# Tuning a minibinder against the KH domain of ribosomal protein uS3

The starting design is a 77-residue minibinder that lays a strand and a helix against its target, the KH type-2 domain of small ribosomal subunit protein uS3 from Syntrophus aciditrophicus.

Target: IRGYLKKKLYHAGISHIDIERAVNKAKVNIYAARPGIIIGKKGAEIEKLKKELENVSSSEIIINILEVR

Starting design: SVVEFRLLSVDPILLLIGVLLKPFLEGRYGMRARVVVPSKRRMRKSLEEHLKRDPANRKFIKFILKNWDEIVEPENN

Backbone model:
């Protein structure tokens, strides 16, 4: 039972994340082996994450998902 | 291995973002992470000043400060 849940969550392969300040914004650069897992279907997971980050930071958030090999 | 959430400046907003993002990604994508900053001393000072200006995040900021050494790590270099 636990194997099913871990398998689903484990596949993104996030390598590292850089967070930096841009002009009037904050940029979250997520480096992953399988960026499609983070993007999800139609980008819904990314938009939810972005809204939560904008709420806590009171800043516009730019999320970039970059493939690494 | 442990994923690094690298904050590229001592702006306290970046810390709020990083600390919130960490458990979300750990839980959702099955990883371990640590928040890495250019300078722990400067970042803590910046966060303490920001606390005075951000009442909406007061409890979150105080939690970070109370658990500072467990939440925030310096760069390795």
């Amino acid at each position: 039972i636990r194997g099913y849940l871990k398998k689903k969550l484990y596949h993104a392969g996030i390598s590292h994340i850089d967070i930096e300040r841009a002009v009037n914004k904050a940029k979250v650069n997520i480096y992953a082996a399988r960026p499609g897992i983070i993007i999800g279907k139609k980008g819904a997971e990314i938009e939810k994450l972005k809204k939560e980050l904008e709420n806590v930071s009171s800043s516009e958030i730019i999320i970039n998902i970059l493939e690494v090999r | 291995s442990v994923v690094e959430f690298r904050l590229l400046s001592v702006d306290p907003i970046l810390l709020l973002i990083g600390v919130l993002l960490k458990p979300f990604l750990e839980g959702r994508y099955g990883m371990r992470a640590r928040v890495v900053v250019p300078s722990k001393r400067r970042m803590r000072k910046s966060l303490e000043e920001h606390l005075k200006r951000d009442p909406a995040n007061r409890k979150f900021i105080k939690f970070i400060l109370k658990n500072w050494d467990e939440i925030v790590e310096p760069e390795n270099n």

The binder's first strand pairs with a target strand through backbone hydrogen bonds to target I17 and I19. Alongside it, the binder's first helix covers a hydrophobic surface that includes target L49, L53 and V56, with salt bridges around the edges. All structures and outcomes here come from prediction, and none has been measured.

## L21Y

What happens when a leucine in the binder's first helix becomes tyrosine? L21Y is predicted to impair binding severely. The leucine rests against target I17 and L49, whereas the variant cannot be placed reliably on the target. A bulky ring with a polar tip probably fits poorly among these hydrophobic side chains.

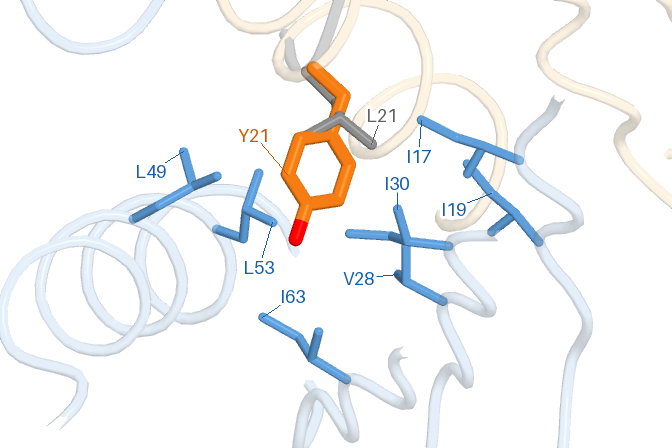
L21Y, with the old side chain in gray, the new one in orange and target residues, including I17, L49 and L53, in blue. Only one of the repeated predictions is pictured each time, with dashes for its possible hydrogen bonds; only those that persist from model to model count as bonds in the text.

## F24I

How does the same helix respond to trading a ring for a branched side chain? F24I scores above the starting design and becomes the current lead. Isoleucine keeps the contact with target L49 and adds target E52, while binder L21 now reaches target L53. The smaller residue may let the helix settle more snugly.

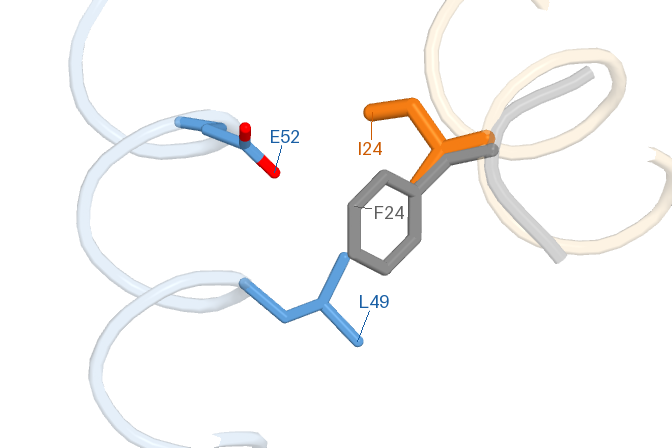
F24I beside target L49 and E52.

## L7I

Does moving a side chain's branch point matter in the binder's first strand? L7I is expected to help, and it joins F24I in the current lead. Both residues touch target I19, but binder L8 now packs there too, and binder L14 picks up target R21 and A26. Isoleucine favors strand conformations, which may steady this segment.

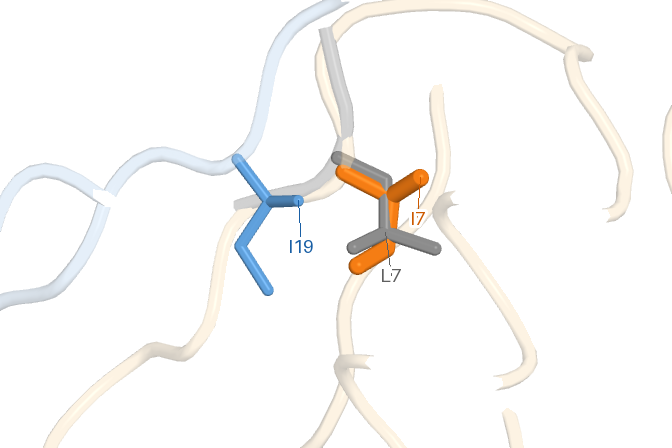
L7I next to target I19.

## F5K

Can lysine stand in for the strand's phenylalanine? F5K is predicted to destabilize the complex greatly. The ring lies against target I17, and with lysine no dependable binding arrangement emerges. The likely cost is putting a charge where a hydrophobic group was shielding the target from water.

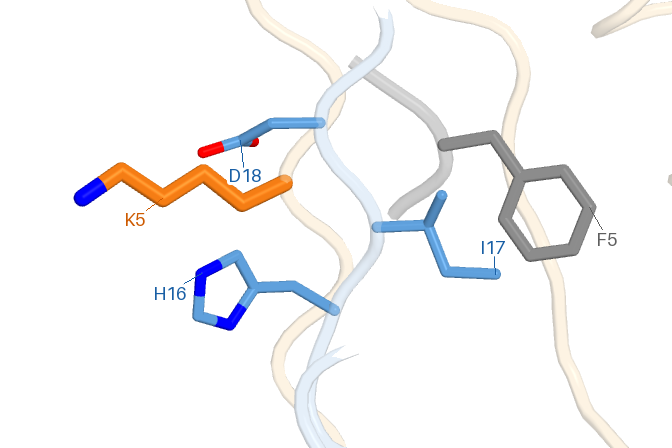
F5K laid onto the earlier design's pose, with target H16, I17 and D18.

## D11K

What does reversing a charge do in the loop after the strand? D11K scores far below the current lead. The aspartate forms a salt bridge with target R21, and the lysine variant has no well-defined position on the target. Turning attraction into repulsion is a plausible cause.

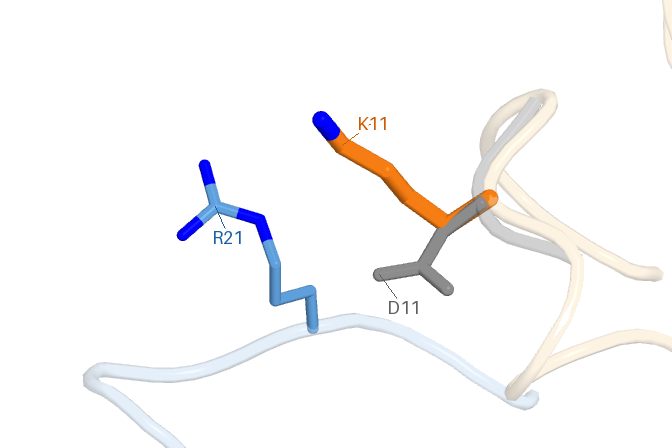
D11K with target R21.

## R28E

And a reversal from positive to negative in the first helix? R28E is expected to hurt badly. In the current lead, the arginine bridges to target E52, despite sitting near the positive target K48. Glutamate loses that bridge and lands near target E45, so this acidic stretch probably disfavors another negative charge.

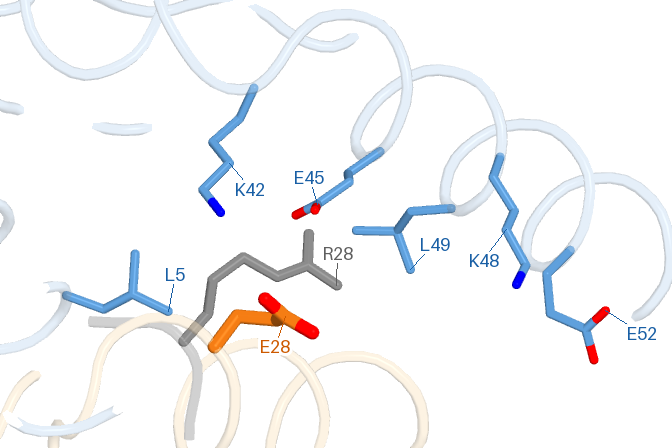
R28E among target residues including E45, K48 and E52.

## I17L

Are isoleucine and leucine interchangeable within this helix? I17L is predicted to impair binding. The binder's isoleucine touches target L53, S57 and I61, of which leucine keeps only I61. Binder L16 and N57 also stop packing against target V56. Since the two side chains are the same size, shape seems to be what counts.

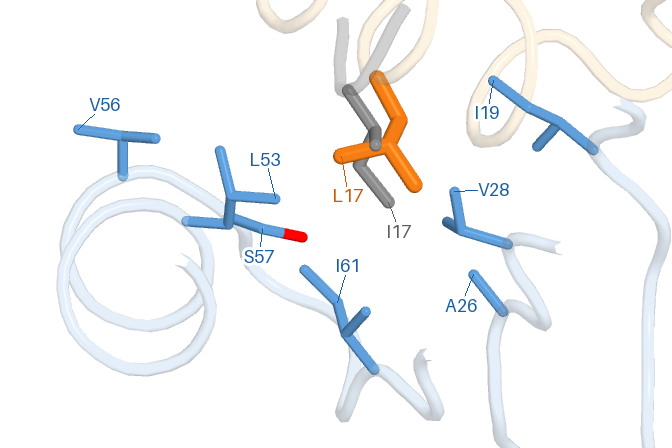
I17L with nearby target residues, including L53, V56, S57 and I61.

## R6Y

How does the strand fare with tyrosine in place of arginine? R6Y scores far below the current lead. The backbone hydrogen bonds to target I17 and I19 survive, and the ring leans on target H16, but the salt bridge to target D18 is gone. The new packing apparently cannot make up for it.

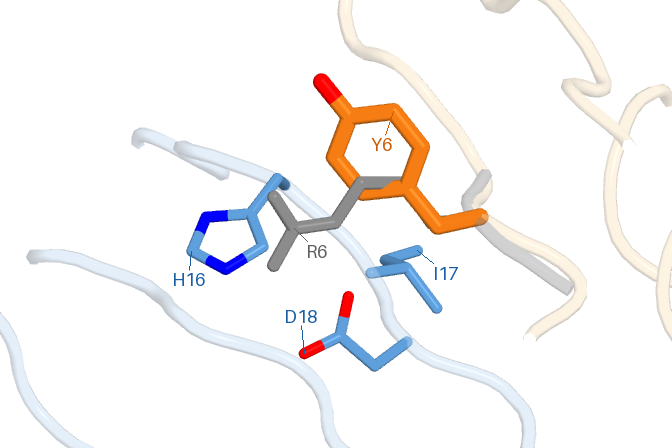
R6Y across from target H16, I17 and D18.

## G18N

What if the glycine in the binder's first helix acquires a side chain? G18N is predicted to destabilize the complex sharply. Glycine only grazes target I19, yet the asparagine variant finds no convincing way to dock. There may simply be no room for a side chain, especially a polar one. A residue with little contact can still matter by being small.

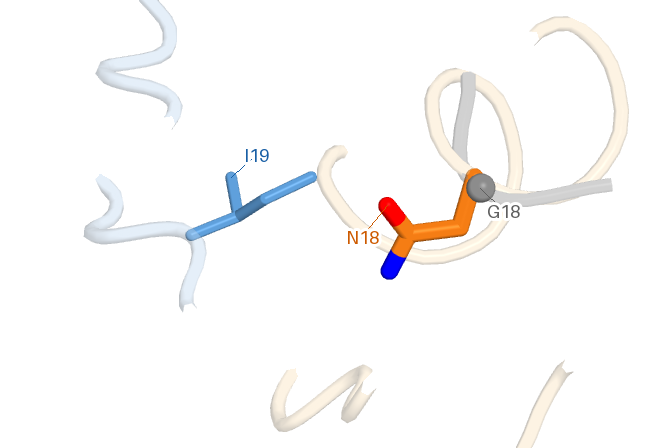
G18N near target I19.

## R6Q

Would flexible, neutral glutamine serve at binder position 6? R6Q is expected to hurt, though less than R6Y. Again the strand pairing holds and the bridge to target D18 disappears. Together the two swaps suggest that the positive charge matters, and that tyrosine carries some further cost.

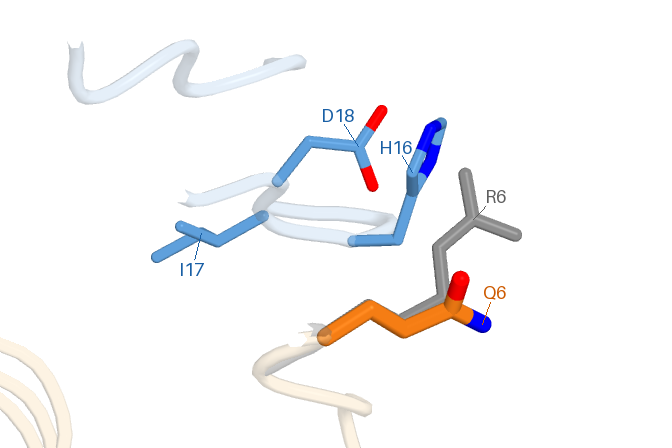
R6Q alongside target H16, I17 and D18.

## N57L

What comes of making a later binder loop more hydrophobic? N57L is predicted to impair binding greatly. Asparagine touches target V56 and hydrogen-bonds to its backbone, while leucine makes no lasting contact with the target. Binder I17 also loses target L53 and S57. The amide may help seat this side of the binder in a way leucine cannot.

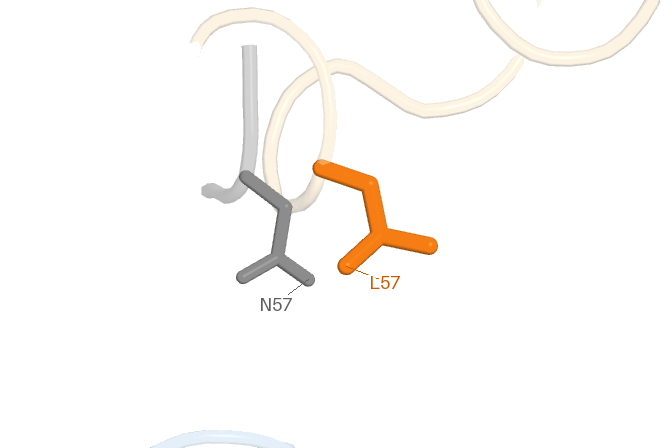
N57L, with the old binder laid onto the new pose.

## I13E

How does a charge fare in place of isoleucine near the start of the first helix? I13E is predicted to improve binding, and the current lead now carries it with F24I and L7I. Isoleucine simply rests on target S57. Glutamate forms a salt bridge with target R21 and hydrogen bonds to target S57 and S58. It appears to suit this polar rim well enough to outweigh the loss of binder N57's hydrogen bond to target V56.

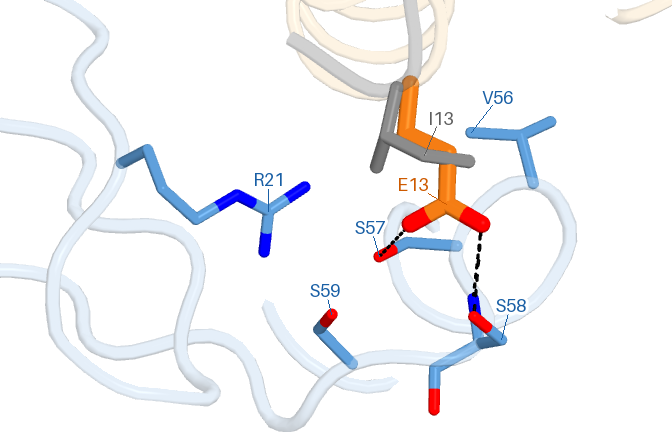
I13E with target residues including R21, S57 and S58.

## E4I

Does a strand-favoring isoleucine make a difference at binder position 4? E4I scores about level with the current lead and is not kept. Either residue hydrogen-bonds to target I17 through its backbone, which probably explains why the side chain matters so little.

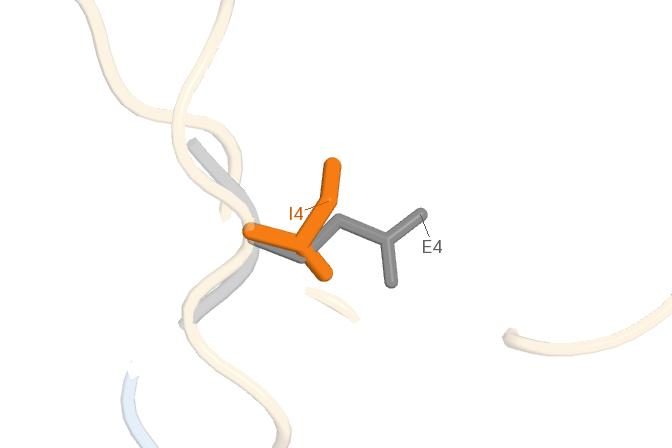
The E4I swap on the binder.

## F60L

What about exchanging a ring for leucine in the binder's third helix? F60L is predicted to leave binding about the same, so phenylalanine stays. The ring sits against target V56, which leucine only brushes. That contact seems to contribute little, perhaps because binder L16 and L20 also cover this valine.

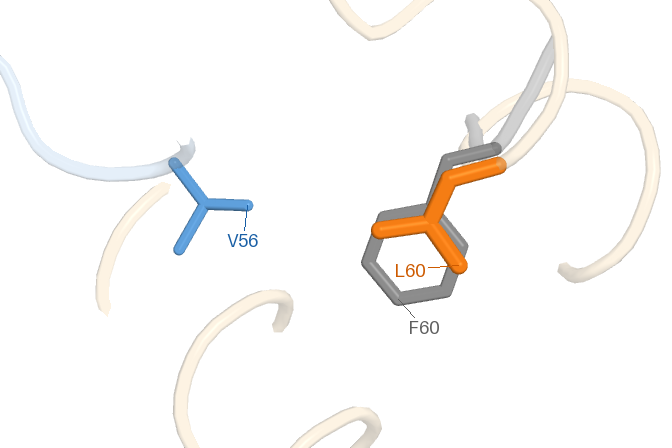
F60L beside target V56.

## L20R

Can arginine take the place of a leucine midway along the first helix? L20R is expected neither to help nor to hurt appreciably, and the current lead stands. Arginine keeps the leucine's contacts with target L53 and V56. Its long hydrocarbon stem probably does the packing while the charged tip stays in water.

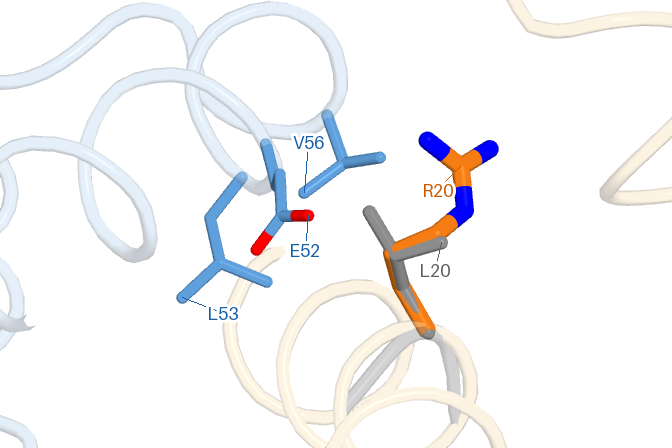
L20R with target E52, L53 and V56.

## E4V

What does the smaller, branched valine do at binder position 4? E4V scores roughly even with the current lead, so glutamate remains. The backbone bond to target I17 persists and no other contacts shift. As with E4I, the main chain appears to do the work.

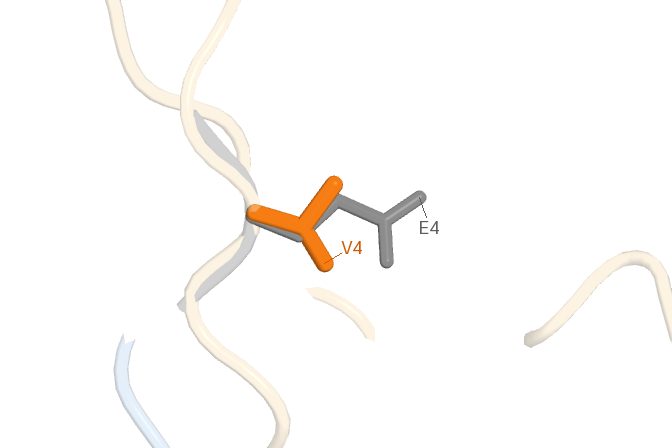
The E4V swap on the binder.

## L7I/I13E/F24I

The best design overall carries L7I/I13E/F24I. It scores far above the starting design, and its interface is predicted with confidence.

Final design: SVVEFRILSVDPELLLIGVLLKPILEGRYGMRARVVVPSKRRMRKSLEEHLKRDPANRKFIKFILKNWDEIVEPENN

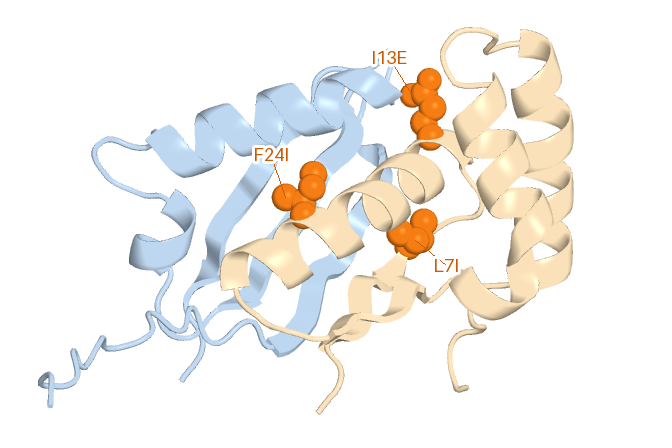
The whole final complex, with the target in pale blue, the binder in pale orange and the side chains of L7I/I13E/F24I as orange spheres.

## What this target wants from a binder

The predictions favor a strand paired with the backbone of target I17 and I19, next to a closely fitted hydrophobic helix. On the binder, that means a hydrophobic residue such as phenylalanine at position 5, isoleucine at 7, 17 and 24, glycine at 18 and leucine at 21.

Around that core, they favor polar partners matched to the target: binder D11 and E13 for target R21, binder R6 for target D18, and binder R28 for target E45 and E52. Asparagine is preferred to leucine at binder position 57, beside target V56. Binder positions 4, 20 and 60 tolerate the swaps tried.

The changes to avoid in the binder, according to the predictions, are bulkier polar residues at 18 and 21, lysine at 5, leucine at 17, charge reversals at 11 and 28, and loss of the positive charge at 6.